A tryptophan on a helix of acylphosphatase, here from the Terrabacteria group, is the landmark of this binding site. Near it lie glutamates, arginines, a glycine-containing loop and, on another loop, a second tryptophan. The binder is a helical miniprotein of 67 residues. Every structure and outcome described here is a computed prediction, and none has been tested at the bench.

Target sequence: MTGLTRIHAVVTGRVQGVGFRWATLETAERLGLAGWVRNRADGSVELEAQGSPAALDQLRAFLAEGPSWARVDGVAVEERAVREGDAGFTVR

Starting binder sequence: DDPEELRRARRVYREVMRRAEELRRQGDPATARSALEELDALVDLVVRGDAPAFRRRARALLEELSQ

In silico complex, binder last:
């Protein structure tokens, strides 16, 4: 009942080349989230993350700020279907 | 890549990040920014399953930044 939620997020701004993918990975691992993060060709950072709503709230707070060298202009979040058996967090 | 290779890659990544922050504090943010951009581009080696290559190149970058 305290079920999993999965989100898809796109982070815009000066967010590539500043360590965003690894900072997201480390944050997600600390929070016990499953999913992935990647750089997109349009300069944004895209991710999916799955876990408890509380863990996802903390991830969203991190995404809004980013690592110290980033300038986050926006974070677009959408809910996605939970993937059964998904575990671990990777960089793509 | 196996878990141990990934742990080693993350350790080197953190060392480069720490050195880049030191350079910024020492008044050389341009070198720090260039190092961060290079390090982030090297992450694609990990994406392709070549954590050992990432470690070698990230370690070389770290040595360069320590001069």
């Amino acid at each position: 009942m305290t079920g999993l939620t999965r989100i898809h997020a796109v982070v815009t701004g000066r967010v590539q080349g500043v360590g965003f993918r690894w900072a997201t990975l480390e944050t997600a691992e600390r929070l016990g989230l499953a999913g992935w993060v990647r750089n997109r060709a349009d300069g944004s950072v895209e991710l999916e993350a799955q876990g408890s709503p509380a863990a996802l709230d903390q991830l969203r707070a991190f995404l809004a700020e980013g690592p110290s060298w980033a300038r986050v202009d926006g974070v677009a979040v959408e809910e996605r279907a939970v993937r059964e058996g998904d575990a671990g967090f990777t960089v793509r | 890549d196996d878990p141990e290779e990934l742990r080693r890659a993350r350790r080197v990544y953190r060392e480069v990040m720490r050195r880049a922050e030191e350079l910024r504090r020492q008044g050389d943010p341009a070198t720090a920014r260039s190092a961060l951009e290079e390090l982030d581009a090297l992450v694609d080696l990990v994406v392709r399953g070549d954590a050992p290559a990432f470690r070698r190149r990230a370690r070389a970058l770290l040595e360069e930044l320590s001069q």

The starting binder lays helices 1 and 2 across the site, and both touch the target's tryptophans, W22 and W69. Each design makes one mutation in the incumbent, the best binder so far, and the mutation is carried forward only if it improves on that incumbent.

## Design 1: R10I

The first mutation is R to I at position 10, in helix 1. The arginine rests against target W22 and forms a salt bridge with target E29. Per the model, the mutation probably lowers affinity, so the starting binder remains the incumbent.

The isoleucine touches target E26 instead. New contacts from binder L6 to target L25, and from binder A9 and L39 to target W22, apparently cannot make up for losing a polar partner for the glutamates.

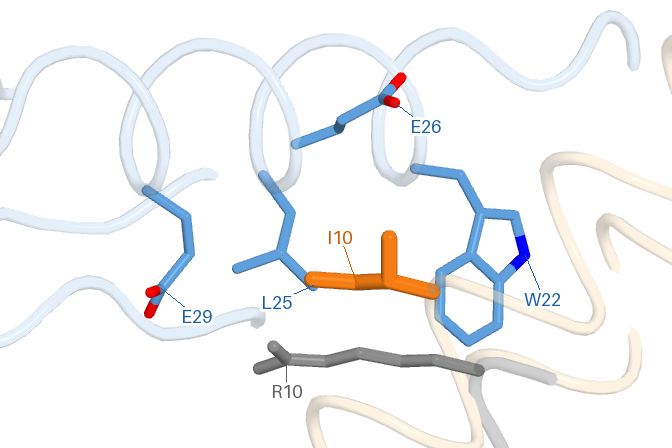
R to I at position 10, with the old side chain in gray, the new one in orange, and target W22, L25, E26 and E29 in blue. Only one of the repeated predictions is pictured each time, with dashes for its possible hydrogen bonds; only those that persist from model to model count as bonds in the text.

## Design 2: L36M

In helix 2, L to M at position 36 replaces a leucine that lies against target W69. After this mutation, the binder is predicted to hold the target more loosely than the incumbent does.

The methionine keeps W69 and also reaches target V18, while binder A9, A20 and V43 gain contacts. These gains do not explain the decline, though ordering a more flexible side chain may carry a cost.

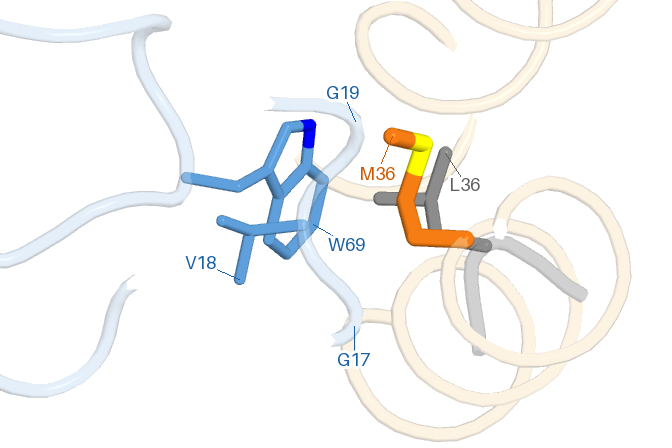
L to M at position 36, with target G17, V18, G19 and W69.

## Design 3: P29G

P to G at position 29 removes a helix 2 proline that only grazes target W69. The change seems to do nothing to predicted affinity and is not kept.

The glycine makes no lasting contact with the target, which suggests that this position contributes little to the interface.

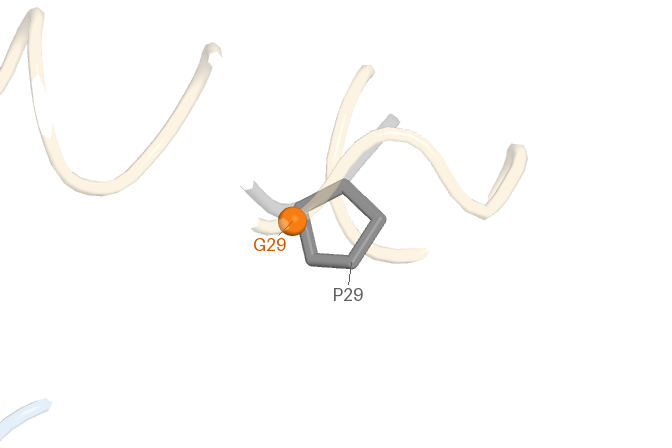
P to G at position 29, with no target residue near enough to draw.

## Design 4: L36T

L to T at position 36 puts a smaller, polar residue in place of the leucine beside target W69. Where this mutation is made, computed affinity slips.

The threonine still touches W69 and adds a hydrogen bond to the backbone of target G17. Since methionine also falls short, leucine probably offers the better combination of shape and helix preference. Threonine branches close to the backbone, which helices tend to disfavor.

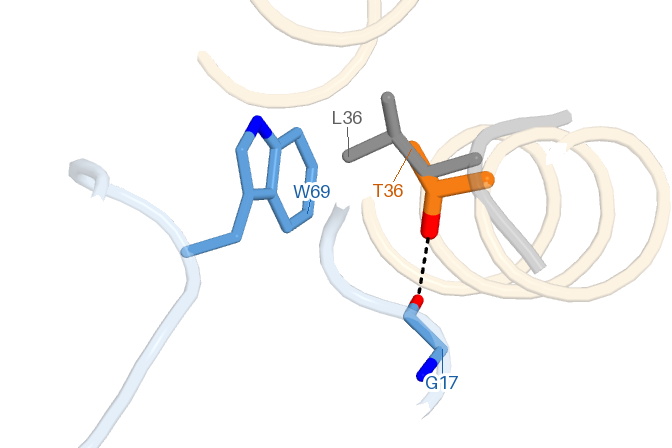
L to T at position 36, with target G17 and W69.

## Design 5: R10H

R to H at position 10 again replaces the arginine that meets target W22 and E29. Per the model, this probably boosts affinity, and the design becomes the incumbent.

The histidine hydrogen-bonds to target W22, E26 and E29 and fits against W22, L25 and E26. Binder A9 also gains contact with W22. A compact ring with polar nitrogens seems to suit this mixed surface, offering both close packing and the hydrogen bonds that an isoleucine side chain cannot make.

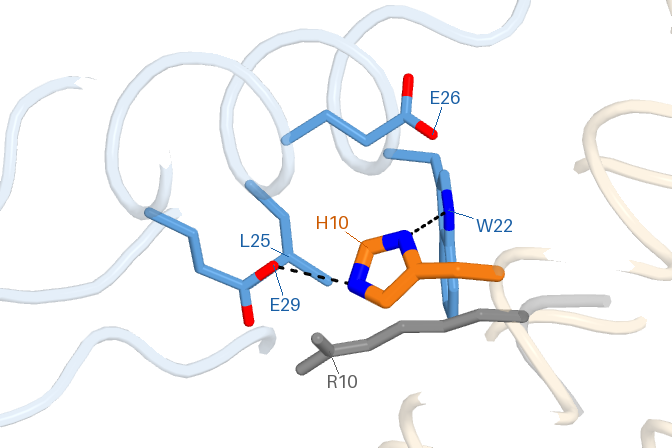
R to H at position 10, with target W22, L25, E26 and E29.

## Design 6: D1Q

D to Q at position 1 alters the loop at the binder's amino terminus, where the aspartate has no stable contact with the target. Afterward, the binder is expected to hold on far more loosely than the incumbent does.

The glutamine makes no stable contact either. Target W22 loses binder A9 and gains binder F54, but this exchange does not account for so large a drop.

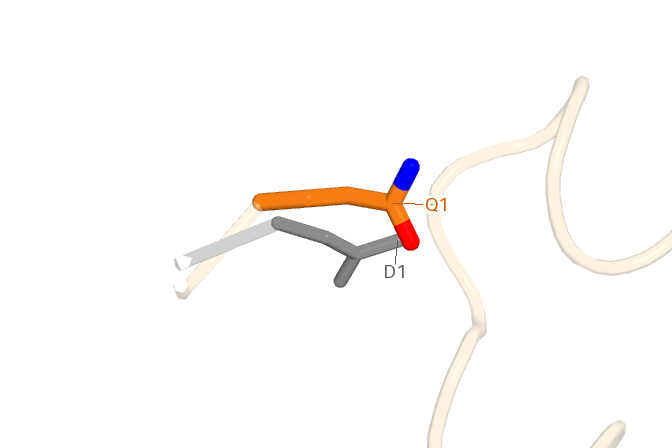
D to Q at position 1, with no target residue near enough to draw.

## Design 7: V47L

V to L at position 47 lengthens a helix 2 side chain that sits against target V91 and R92. The change seems to hurt predicted binding badly.

The leucine keeps both partners, and binder Y13 gains a hydrogen bond to the backbone of target G19. However, binder A9 leaves target W22, and binder H10 loses its hydrogen bond to W22 and its contact with target L25. The extra bulk may shift the whole binder, disturbing helix 1.

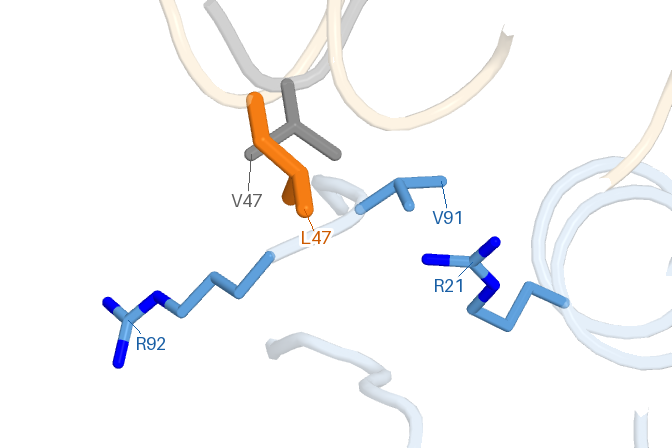
V to L at position 47, with target R21, V91 and R92.

## Design 8: Y13T

Y to T at position 13 removes a helix 1 aromatic ring that leans on target W22. With this mutation, modelled affinity falls steeply.

The threonine still touches W22, and binder D40 gains a hydrogen bond to target N39, but binder H10 loses its bond to W22. A small side chain probably cannot cover the broad tryptophan ring as tyrosine does.

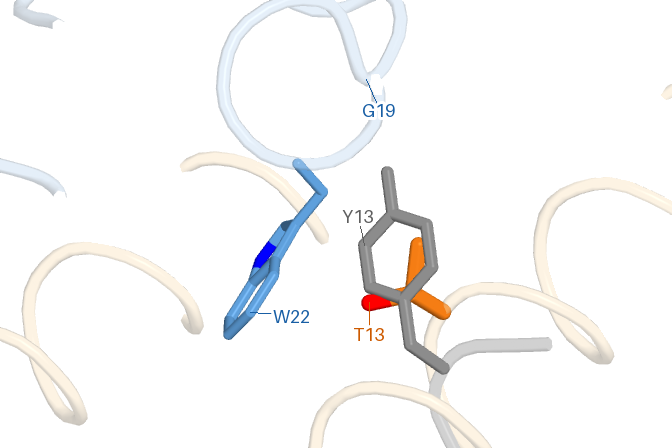
Y to T at position 13, with target G19 and W22.

## Design 9: R33M

R to M at position 33 replaces a helix 2 arginine that touches target W69 and lies near another positive charge, target R14. According to the model, this probably lowers affinity a great deal.

The methionine removes the apparent repulsion and keeps W69, while binder H10 loses its hydrogen bond to target E26. The local contacts leave the loss unexplained. Neighboring like charges are evidently not enough to mark a residue as a liability.

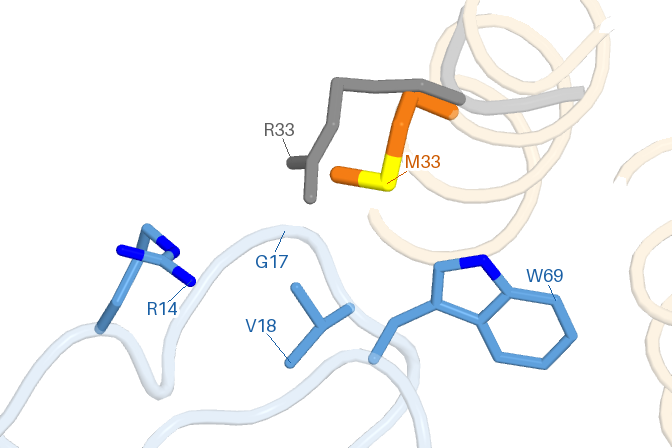
R to M at position 33, with target R14, G17, V18 and W69.

## Design 10: V43A

V to A at position 43 trims a helix 2 valine nestled among target R21, W22 and V91. After the mutation, the binder's predicted hold is much looser than the incumbent's.

The alanine reaches only W22. Binder Y13, R14 and F54 gain contacts, but binder A9 loses target W22, and binder H10 loses its hydrogen bonds to target W22 and E26. The valine likely fills a space that helps seat both helices.

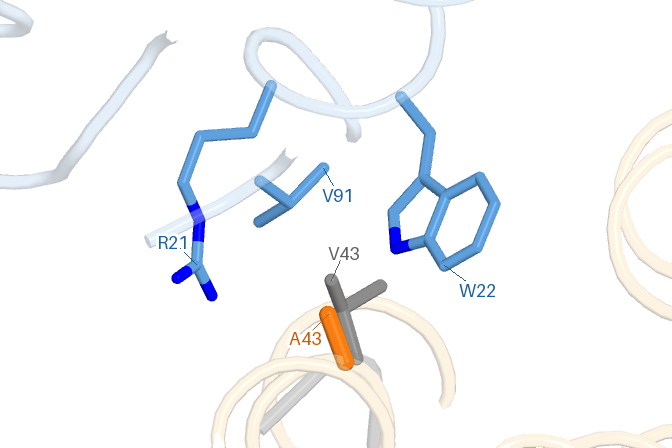
V to A at position 43, with target R21, W22 and V91.

## Design 11: L6M

L to M at position 6 changes a helix 1 leucine that has no consistent contact with the target. The change seems to help predicted binding, and the new incumbent carries both M6 and H10.

The methionine reaches target W22. Its longer, unbranched chain probably spans a gap that leucine cannot, and its sulfur-containing side chain is generally a good partner for aromatic rings.

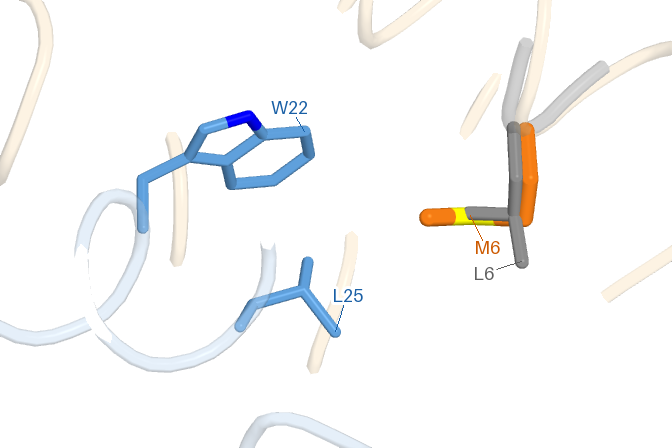
L to M at position 6, with target W22 and L25.

## Design 12: R14Y

R to Y at position 14 of the binder replaces a helix 1 arginine that forms a salt bridge with target E26. Where this mutation is made, computed affinity drops sharply.

The tyrosine lies against E26 and hydrogen-bonds to it, and binder F54 gains contact with target W22. A neutral hydrogen bond appears to be a poor substitute for a positive charge beside this acidic stretch.

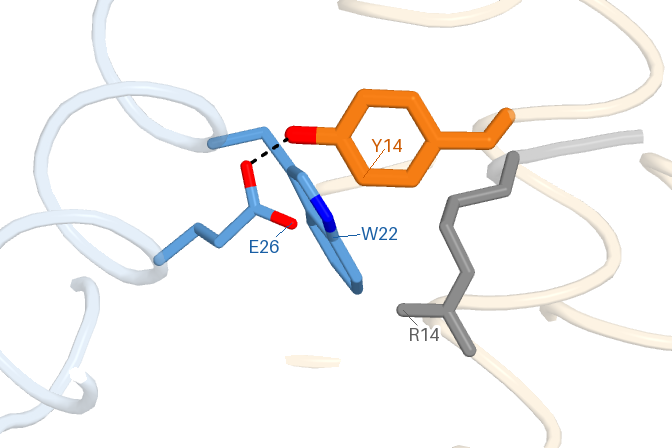
R to Y at position 14, with target W22 and E26.

## Design 13: R24E

R to E at position 24 reverses the charge of a helix 1 residue that rests on target W69. Per the model, this probably does not alter affinity, so the incumbent keeps its arginine.

The glutamate also rests on W69, although binder E21 loses its hydrogen bond to that ring. The contact may depend more on the side chain's carbon stem than on its charge.

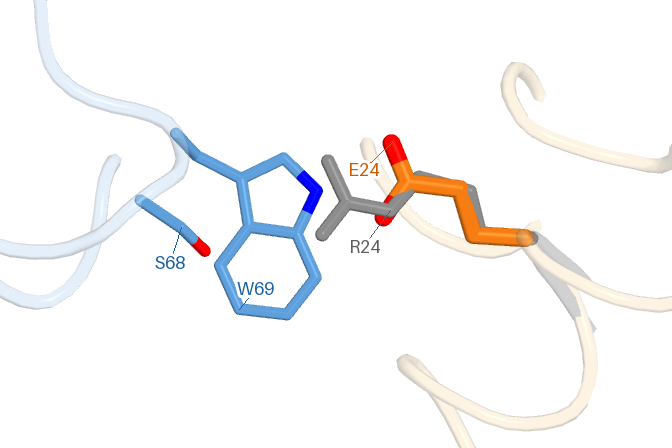
R to E at position 24, with target S68 and W69.

## Design 14: V43E

V to E at position 43 places a charge where the valine meets target R21, W22 and V91. After this mutation, the binder is predicted to hold on far more loosely than the incumbent does.

The model cannot place the binder reliably, so no new contacts can be described. Burying a carboxylate is probably costly even beside R21. Together with the alanine result, this suggests that the site needs a nonpolar group of about valine's size.

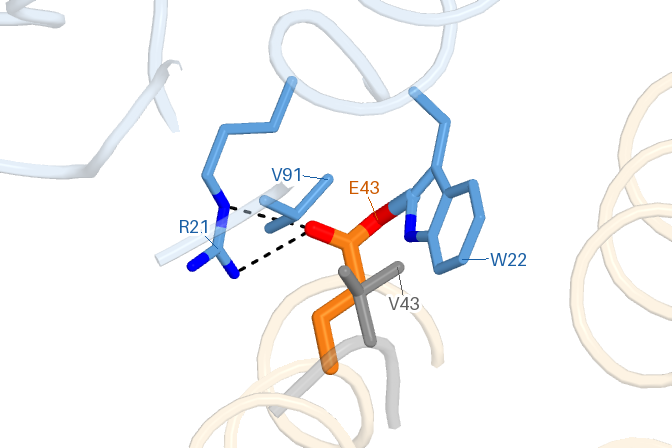
V to E at position 43, with target R21, W22 and V91.

## Design 15: D44Y

D to Y at position 44 replaces a helix 2 aspartate that forms a salt bridge with target R21. The change seems to hurt modelled affinity.

The tyrosine finds no regular partner on the target. The lost charge pair is the likely cause, and a new contact between binder F54 and target W22 does not appear to offset it.

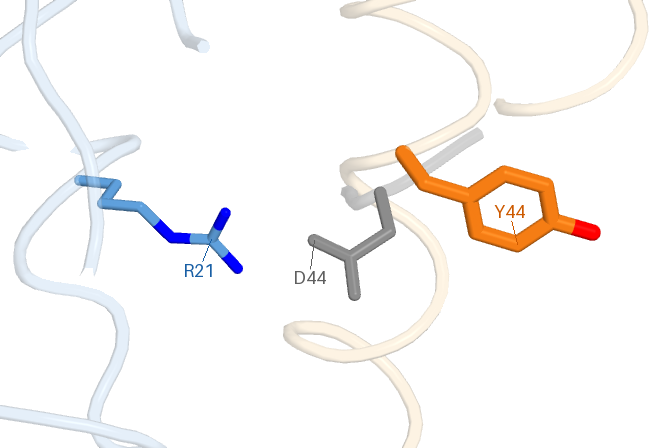
D to Y at position 44, with target R21.

## Design 16: H10I

H to I at position 10 removes the histidine, which in the incumbent hydrogen-bonds to target W22 and E29 and lies against target W22, L25 and E26. With this mutation, predicted affinity plunges.

The isoleucine touches all of these residues but forms none of the hydrogen bonds. Elsewhere, binder R14 gains packing against target E26, and binder E21 and R24 gain bonds to target S68. As in design 1, packing alone seems insufficient beside the glutamates.

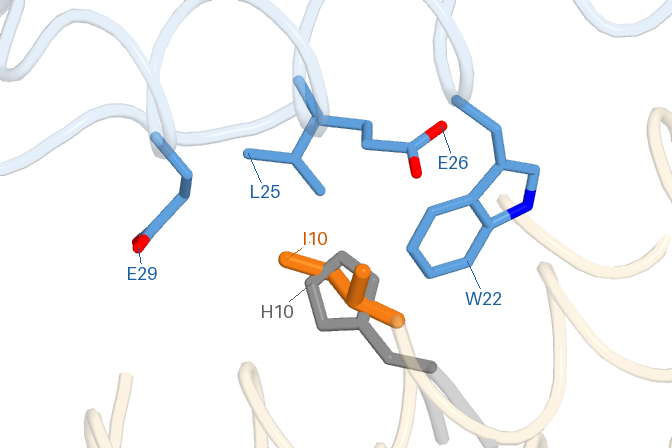
H to I at position 10, with target W22, L25, E26 and E29.

## Design 17: A20I

A to I at position 20 enlarges a helix 1 alanine that has no persistent contact with the target. Per the model, this probably boosts affinity, and the design replaces the incumbent.

The isoleucine reaches target W69. Binder R24 also gains a hydrogen bond to target S68, and binder D40 gains one to the backbone of target G19. The larger nonpolar group probably fills unused space beside the tryptophan.

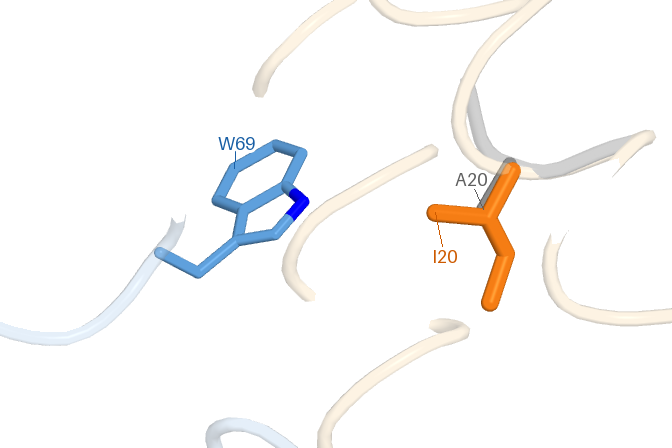
A to I at position 20, with target W69.

## The resulting binder

Design 17 is the best overall, combining L to M at position 6, R to H at position 10 and A to I at position 20. It is predicted to be far better than the starting binder, and its interface is modelled with confidence.

Final sequence: DDPEEMRRAHRVYREVMRRIEELRRQGDPATARSALEELDALVDLVVRGDAPAFRRRARALLEELSQ

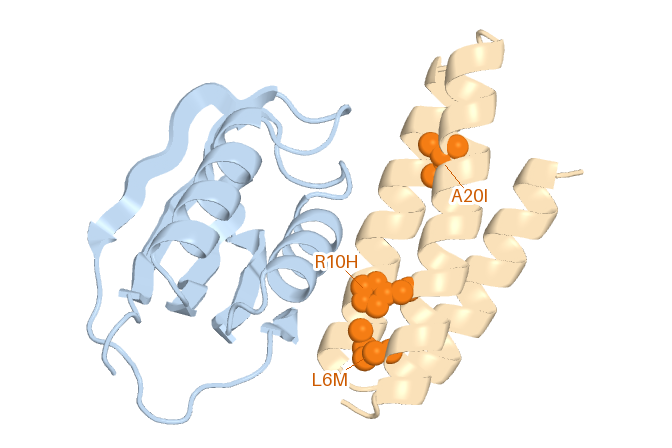
The whole final complex, with the target in pale blue, the binder in pale orange, and the mutated side chains M6, H10 and I20 as orange spheres.

## What the target wants

The predictions favor a binder that surrounds both target tryptophans. Binder M6, A9, H10, Y13, V43 and V46 gather around target W22, with a long nonpolar chain preferred at position 6 and an aromatic ring at 13. Binder I20, R24, A32, R33 and L36 gather around target W69, where isoleucine at 20, arginine at 33 and leucine at 36 fare best among the residues tried. Position 24 tolerates either charge.

Polar parts of the target call for polar partners. The predictions favor a hydrogen-bonding ring at binder position 10 and a positive charge at 14 facing the target's glutamates, and an acid at 44 facing target R21. Binder D40 engages R21 and the target's glycine loop, although no mutation tests it.

Valines fare best at binder positions 43 and 47, against target V91. The mutations to avoid, by these predictions, shrink or charge position 43, enlarge 47, shrink 13, make 10 purely nonpolar, or remove the charge at 14, 33 or 44. Even binder D1, away from the interface, is best left alone. Added nonpolar reach is favored at positions such as 6 and 20, where the original side chain stops short of a target tryptophan.